Designing a nanobody against the ATP synthase delta subunit

The target is mitochondrial ATP synthase F(1) complex subunit delta from Dictyostelium discoideum: SDLLTFSLLSPHQTIYKDKKAQLVTLPGAKGIFGVAKNHVPRIAELKPGVIQINHENGDLEKFFISGGFAFVNPDASCYINTIEAVPIDQLDAEEVKNGLARYTQLYNDAQEENAKAVALIGLETYQQMAFACGVSA

The binder starts as this nanobody: EVQLVESGGGLVQPGGSLRLSCAASGRTDYIFVMGWFRQAPGQEREFVALINLNLDIIDYSDSAKGRFTISRDNAKNTVYLQMNSLKPEDTGVYFCAALSSGLRAKMYWGQGTQVTVSS

Predicted starting complex, target first:
Amino acid sequence: SDLLTFSLLSPHQTIYKDKKAQLVTLPGAKGIFGVAKNHVPRIAELKPGVIQINHENGDLEKFFISGGFAFVNPDASCYINTIEAVPIDQLDAEEVKNGLARYTQLYNDAQEENAKAVALIGLETYQQMAFACGVSA
Amino acid sequence: EVQLVESGGGLVQPGGSLRLSCAASGRTDYIFVMGWFRQAPGQEREFVALINLNLDIIDYSDSAKGRFTISRDNAKNTVYLQMNSLKPEDTGVYFCAALSSGLRAKMYWGQGTQVTVSS
Repeated sequence: SDLLTFSLLSPHQTIYKDKKAQLVTLPGAKGIFGVAKNHVPRIAELKPGVIQINHENGDLEKFFISGGFAFVNPDASCYINTIEAVPIDQLDAEEVKNGLARYTQLYNDAQEENAKAVALIGLETYQQMAFACGVSA
Repeated sequence: EVQLVESGGGLVQPGGSLRLSCAASGRTDYIFVMGWFRQAPGQEREFVALINLNLDIIDYSDSAKGRFTISRDNAKNTVYLQMNSLKPEDTGVYFCAALSSGLRAKMYWGQGTQVTVSS
């Protein structure tokens, strides 16, 4: 079989467990990468961005994630543990615009380095969410 | 900050058993996954067993299924790996790992405990 087995989980939800897929594309901290059958072993940090699943039946599905880790073993299995995962088609563009504006303000207003770093994480997350759903600032 | 301390490694004969323990301390309230990874010399670190602490969902690698059991003790933020029917290919350093769901996803690692399966 040319299929990999993958699981996608968050702290409070099993989205997929041991599902077959043709390819899973992940937003790695070191760049976007794809996982297919026979991928070399890898532990990868994921940044905010889009997971793309090419399902066994050919359907394409996309989730926005706010970060996480992926574990790939030689047995063609891939375990993706995310902080949050939202189907792209369920993102609310107005709420994304509002969040982007809020974190832009927080970042610009932050005076203390820790507060600015926290605001930047939120800003980067909303920037990626906006990109994923076609919203501009 | 999270600290992870493994114990229970050692030298064992093929077919033997070992029980590894991993105790987490510090800011443990955002940890939602704990588990075990291993690394043989010259190889990449690979997962062995994972447990989602909120959902009680357990995942095993193919090499661990049927021989290893992950479990936990919520009172002490401790996970265990019971390893039965050990084989020489199970030899390596076993690392405890924890994944935090705080502001940013973060993976914490223990220092590792050596498991050697040899006659």

The site spans target strands bearing Leu9, Ile43, Phe69, Phe71, Tyr79 and Asn81, and loops bearing Pro11, Lys17 and Ile83. All edits are in the binder, and numbering runs sequentially along each chain, following no antibody scheme. Structures and outcomes alike are computed rather than measured, so real binding may differ.

Q: What happens with p.Asp59Ser in CDR2 plus p.Leu99Asn, p.Arg104Leu and p.Ala105Asn in CDR3?

A: The mutant scores far below the starting design and has no reliable pose. Originally, binder Asp59 forms a salt bridge with target Lys17, binder Arg104 touches target Ile121, and binder Leu99 and Ala105 meet target Phe69. Polar amides may suit that aromatic ring poorly, though no edit is isolated.

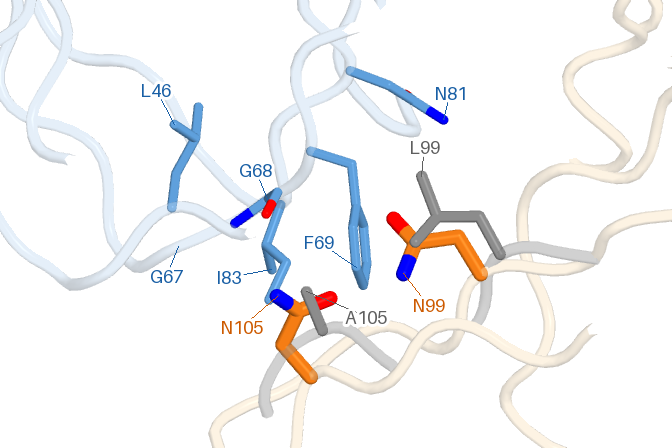
Edits p.Ala105Asn and p.Leu99Asn, with old side chains gray and new ones orange, near target Phe69, Asn81 and Ile83 in blue. Dashes in these pictures mark polar contacts in a single prediction; the text goes by what most predictions agree on, which may be fewer bonds.

Q: How about p.Phe32Asp in CDR1, with p.Ile58Ser, p.Leu103Trp and p.Ala105Gln?

A: Predicted affinity is far lower, and the binder's placement is uncertain. In the starting design, Phe32 rests on target Ser10 and Pro11, binder Leu103 on target Val118 and Ile121, and binder Ala105 on target Gly68, Phe69 and Ile83. Added charge, polarity or bulk could each disturb these largely nonpolar contacts.

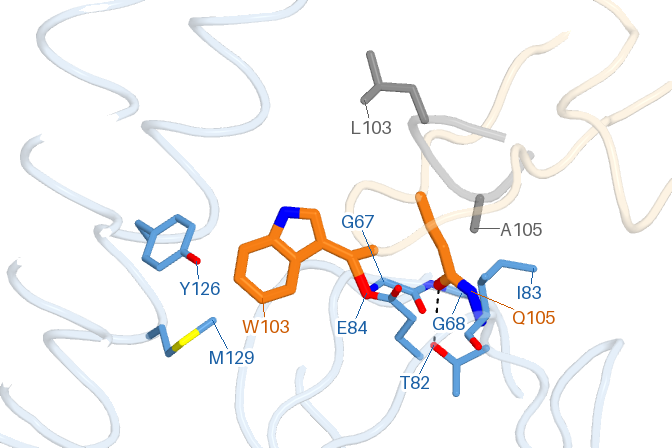
Edits p.Ala105Gln and p.Leu103Trp, with target Gly68, Ile83 and Tyr126.

Q: What does p.Arg104Asn do alone?

A: It is predicted to bind far worse. Arginine's long chain lies against target Ile121, whereas the mutant yields no trustworthy pose. That modest contact does not explain so large a loss; an effect on CDR3 shape is one possibility.

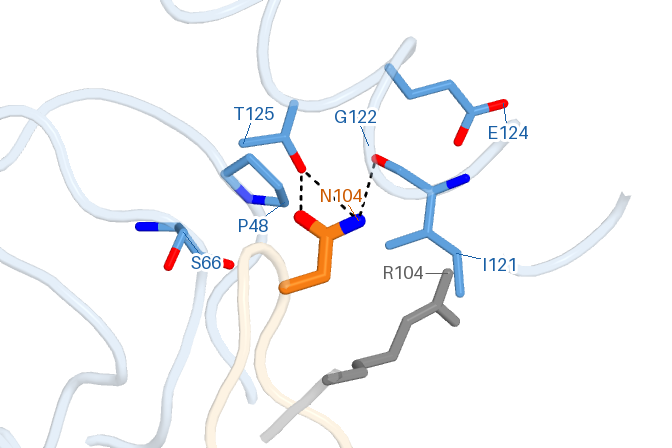
Edit p.Arg104Asn near target Ile121, Glu124 and Thr125.

Q: And p.Leu55Tyr, in CDR2?

A: The predicted effect is negative. Leucine sits against target His12 and Gln13, where a longer, rigid ring may fit less well, but the mutant's structure is too uncertain to confirm this.

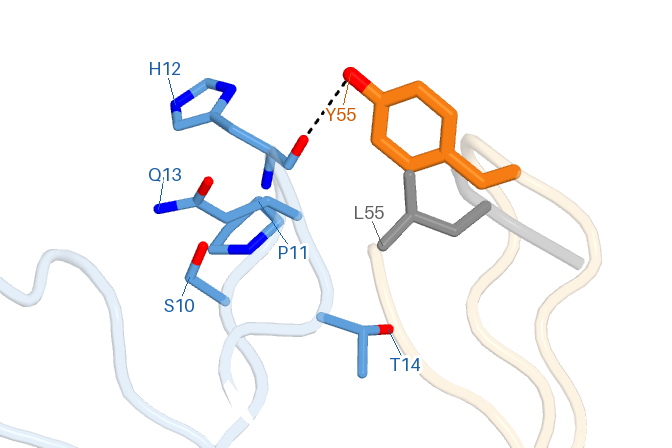
Edit p.Leu55Tyr beside target His12 and Gln13.

Q: What follows from combining p.Phe32Gln, p.Ile57Tyr and p.Ile58Glu?

A: The combination is computed to be strongly unfavorable, with no dependable pose. It removes the binder's ring from target Pro11, enlarges a side chain lying on target Leu9 and Lys17, and adds charge to a residue whose backbone bonds to that lysine. Any of these could contribute.

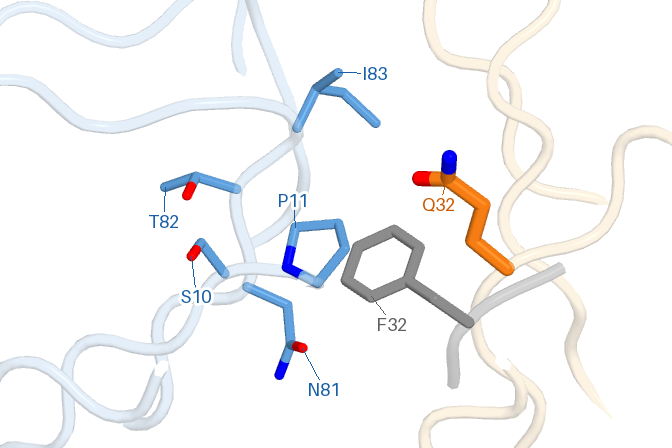
Edit p.Phe32Gln, with target Ser10, Pro11 and Asn81.

Q: How do p.Ile58Tyr, p.Leu99Pro and p.Leu103Ile fare?

A: They score far below the starting design, leaving the new contacts unresolved. Binder Leu99 normally reaches target Phe69 and Asn81. Proline is shorter and restricts the backbone, so it may both lose that packing and distort CDR3.

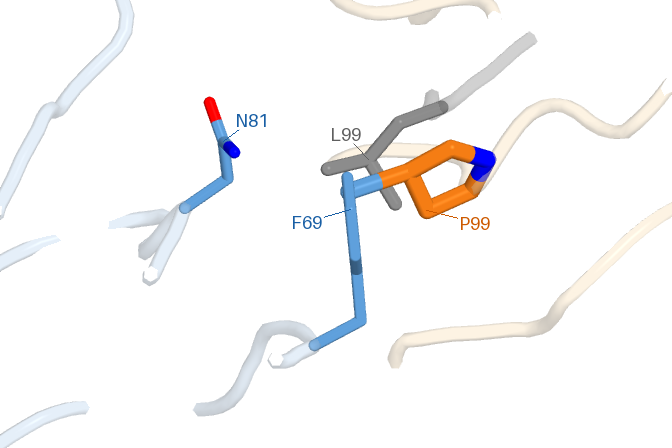
Edit p.Leu99Pro beside target Phe69 and Asn81.

Q: What if CDR2 takes p.Asn54Gly, p.Leu55Asn and p.Ile58Leu?

A: Predicted affinity is much lower, and no clear pose emerges. Glycine lacks the side chain with which binder Asn54 hydrogen-bonds to the backbone of target Pro11, while asparagine replaces the leucine against target His12 and Gln13. Altering these neighbors together plausibly loosens the loop's hold.

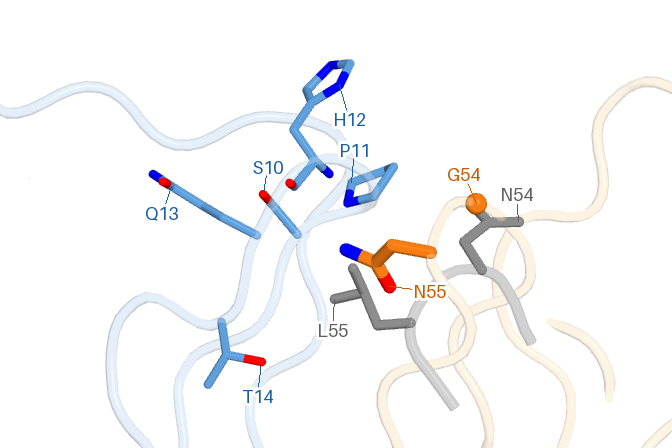
Edits p.Leu55Asn and p.Asn54Gly along target Pro11, His12 and Gln13.

Q: What about p.Asn54Asp, p.Leu55Phe, p.Asp59Gly and p.Ala105Pro?

A: This mutant is predicted to bind far worse and cannot be placed reliably. Aspartate cannot donate asparagine's hydrogen bond to target Pro11, glycine forfeits the salt bridge to target Lys17, and proline constrains the binder beside target Phe69. Their separate costs, and that of the new ring, are unknown.

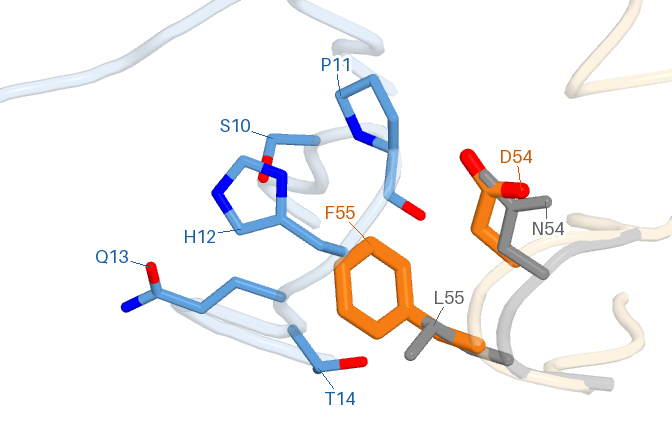
Edits p.Leu55Phe and p.Asn54Asp, laid onto the earlier design's pose, near target Pro11, His12 and Gln13.

Q: What does p.Leu103Ile do by itself?

A: Predicted affinity is about the same, so the starting design remains the best design so far. Both isomers touch target Val118 and Ile121. This suggests that the earlier loss with p.Ile58Tyr and p.Leu99Pro owes more to one or both of those edits.

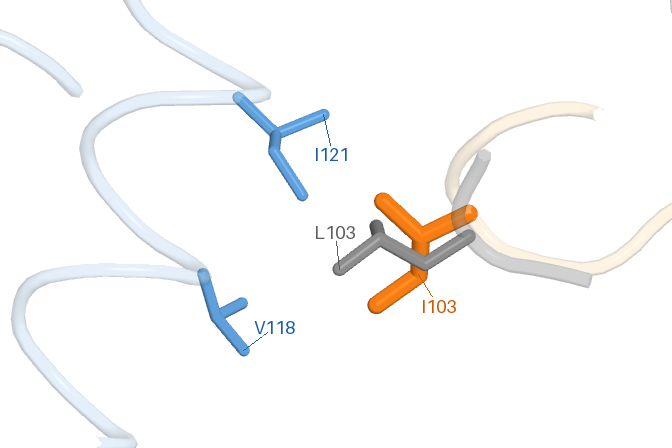
Edit p.Leu103Ile against target Val118 and Ile121.

Q: What comes of p.Asn52Leu, p.Ile57Glu, p.Ile58Thr and p.Arg104Gly?

A: The mutant scores above the starting design and becomes the best design so far. Binder position 52 trades a hydrogen bond to target Ser10's backbone for packing on target Leu9. Binder position 57 does the reverse, leaving target Leu9 and Lys17 to hydrogen-bond with target Thr14. Binder Thr58 keeps the backbone bond to target Lys17, and binder Gly104 only grazes target Ile121, so that packing appears dispensable.

Nearby, binder Leu50 shifts from target Phe71 to Leu9, and binder Asp59 gains a hydrogen bond to target Ser7. CDR2 may now match the polar and nonpolar patches better, but no single edit earns the credit.

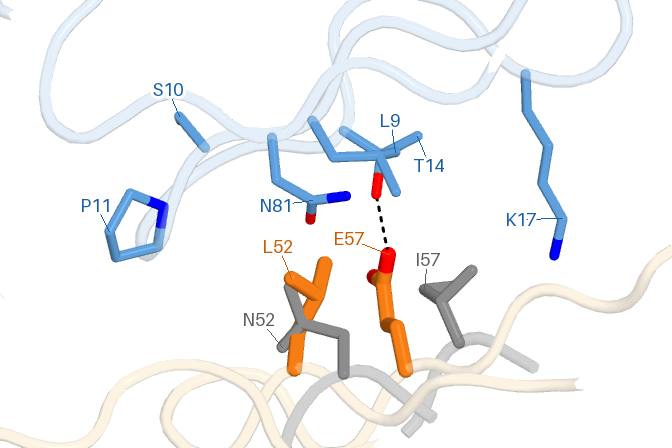
Edits p.Asn52Leu and p.Ile57Glu, with target Leu9, Ser10, Thr14 and Lys17.

Q: How does this design respond to p.Asp59Tyr, p.Leu99Tyr, p.Leu103Met and p.Met107Trp?

A: The predicted effect is strongly negative, with no credible pose. Beforehand, binder Asp59 lies among target Ser7, Lys17 and Tyr79, and binder Leu99 and Met107 share target Phe69. Large rings may overcrowd these occupied spaces.

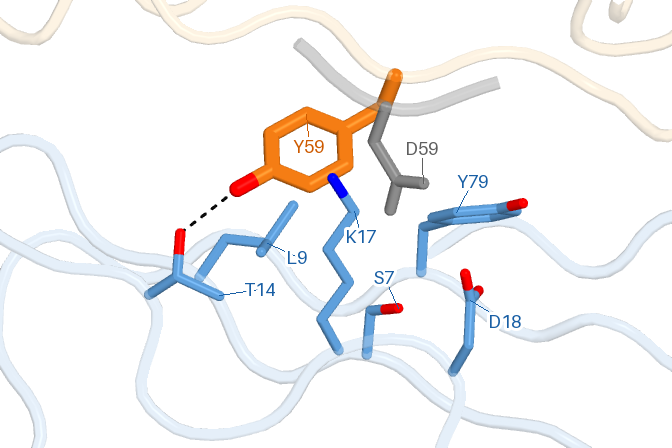
Edit p.Asp59Tyr among target Ser7, Lys17 and Tyr79.

Q: What about p.Phe32Trp and p.Val33Leu in CDR1, with p.Met107Leu in CDR3?

A: Predicted affinity is higher, and all three are carried forward. Where phenylalanine meets only target Pro11, the broader tryptophan also covers target Leu9, Ser10, Asn81, Thr82 and Ile83. Binder Leu33 settles against target Asn81, which valine scarcely reaches, and binder Leu107 retains methionine's contacts with target Phe69 and Phe71. Binder Tyr60 adds a backbone hydrogen bond to target Tyr79. Fuller CDR1 packing is a likely contributor.

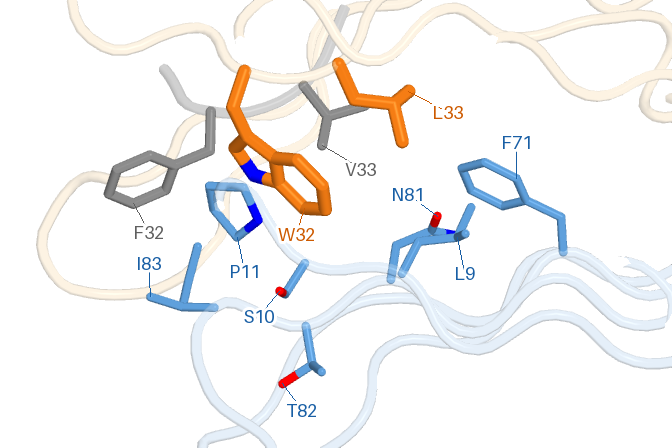
Edits p.Phe32Trp and p.Val33Leu, with target Leu9, Pro11, Asn81 and Ile83.

Q: What is the effect of p.Asp29Ser, p.Leu52Asn and p.Gly102Leu?

A: The mutant scores about level with the best design so far and is not kept. Binder Asn52 exchanges packing on target Leu9 for hydrogen bonds to the backbone of target Ser10 and Pro11, perhaps an even trade. Binder position 29 makes no steady contact either way, and binder Leu102 merely brushes target Ile83.

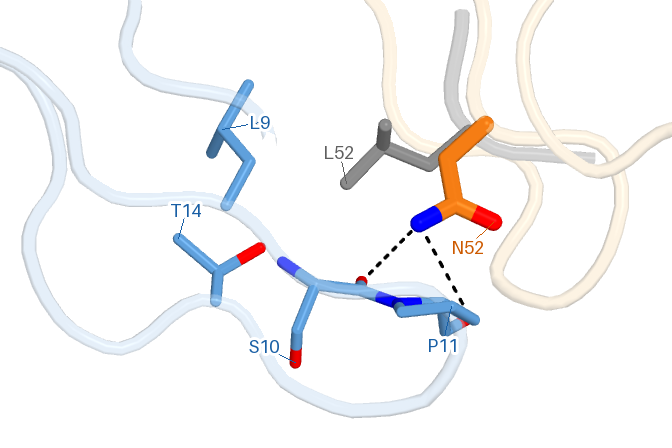
Edit p.Leu52Asn near target Leu9, Ser10 and Pro11.

Q: And p.Glu57Thr, p.Asp59Gly, p.Ala105Val and p.Leu107Phe?

A: The predicted effect is roughly neutral, and none is retained. Binder Thr57 preserves the bond to target Thr14. Binder Val105 adds contact with target Gly68 and Ile83, and binder Phe107 with target Ile43. However, binder Gly59 loses the bond to target Ser7 and most contact with target Lys17 and Tyr79. Gains and losses may cancel.

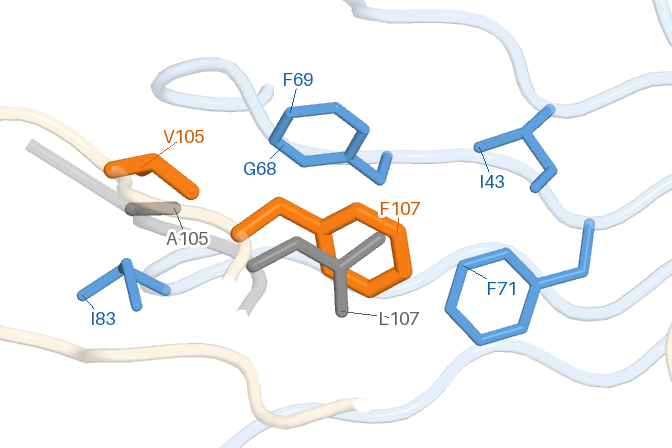
Edits p.Leu107Phe and p.Ala105Val over target Ile43, Phe69, Phe71 and Ile83.

Q: Where do p.Trp32Met, p.Leu52Phe and p.Leu107Arg lead?

A: They are computed to be highly unfavorable, and the pose is uncertain. The binder loses its broad ring at target Pro11, gains bulk at target Leu9, and carries a charge where leucine meets target Phe69 and Phe71. Each is a plausible cost.

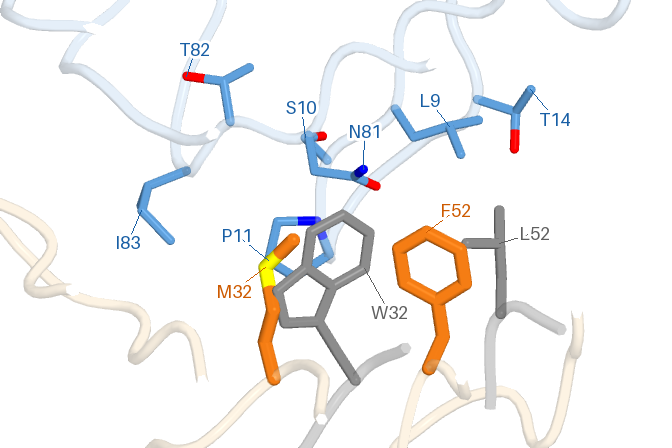
Edits p.Trp32Met and p.Leu52Phe, with target Leu9, Pro11 and Asn81.

Q: How does p.Trp32Tyr compare?

A: It is predicted to bind worse, so tryptophan stays. Tyrosine keeps target Ser10 and Pro11 but loses target Leu9, Asn81, Thr82 and Ile83. A single ring seems too small to span both stretches of the target.

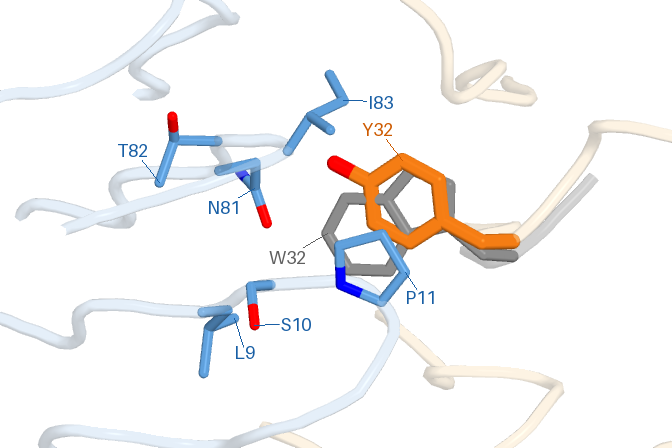
Edit p.Trp32Tyr near target Ser10, Pro11 and Ile83.

Q: What does p.Ala105Ile do in CDR3?

A: It is computed to be favorable and joins the best design so far. Alanine here touches only target Phe69, while isoleucine also reaches target Gly68 and Ile83, probably filling nonpolar space. Valine makes the same contacts earlier, but its companion edits may mask any benefit. Elsewhere, binder Asn54 regains its bond to target Pro11, and binder Arg45 leaves target Ile43.

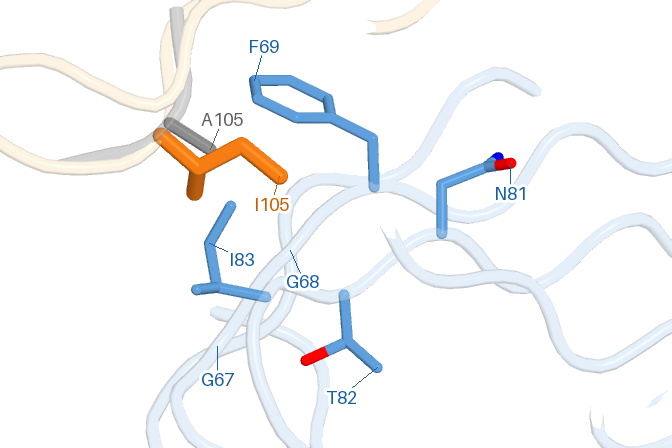
Edit p.Ala105Ile beside target Gly68, Phe69 and Ile83.

Q: What happens with p.Trp32Phe?

A: The mutant scores below the best design so far and is set aside. Of tryptophan's contacts, phenylalanine retains only target Pro11 and Ile83, and binder Asn54 loses its bond to that proline. As with tyrosine, reduced coverage is the likely reason.

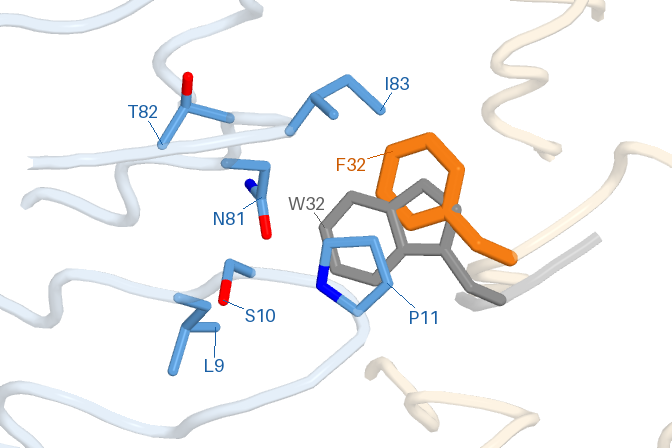
Edit p.Trp32Phe, with target Leu9, Pro11, Asn81 and Ile83.

The best design overall carries p.Phe32Trp, p.Val33Leu, p.Asn52Leu, p.Ile57Glu, p.Ile58Thr, p.Arg104Gly, p.Ala105Ile and p.Met107Leu. It is predicted to bind far better than the start, with a confidently modelled interface.

Its sequence is: EVQLVESGGGLVQPGGSLRLSCAASGRTDYIWLMGWFRQAPGQEREFVALILLNLDETDYSDSAKGRFTISRDNAKNTVYLQMNSLKPEDTGVYFCAALSSGLGIKLYWGQGTQVTVSS

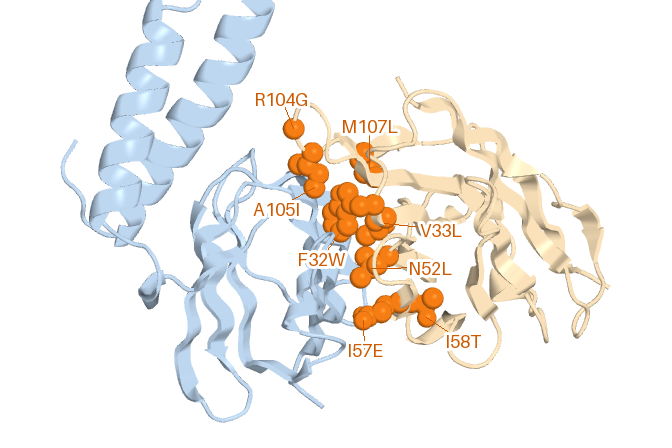
The final complex, with the target pale blue, the binder pale orange and side chains that differ from the start as orange spheres.

Against this target, the predictions favor well-fitted nonpolar packing. The clearest preferences are tryptophan at binder position 32, spanning target Leu9 to Pro11 and Asn81 to Ile83, and isoleucine at binder position 105, against target Phe69 and Ile83. Binder Leu99 and Leu107 also meet target Phe69, while the binder's framework residues Phe37, Phe47 and Trp109 cover target Ile43, Phe71 and Tyr79.

In the binder's CDR2, the predictions accept leucine or asparagine at 52 and a hydrogen-bonding glutamate or threonine at 57, and they lean toward keeping Asn54 and Asp59, although this evidence comes from combined edits. They disfavor smaller rings at binder position 32, tyrosine at 55 and asparagine at 104. Less certainly, they argue against polar residues or proline at 99 and 105, and against charge at 32 or 107.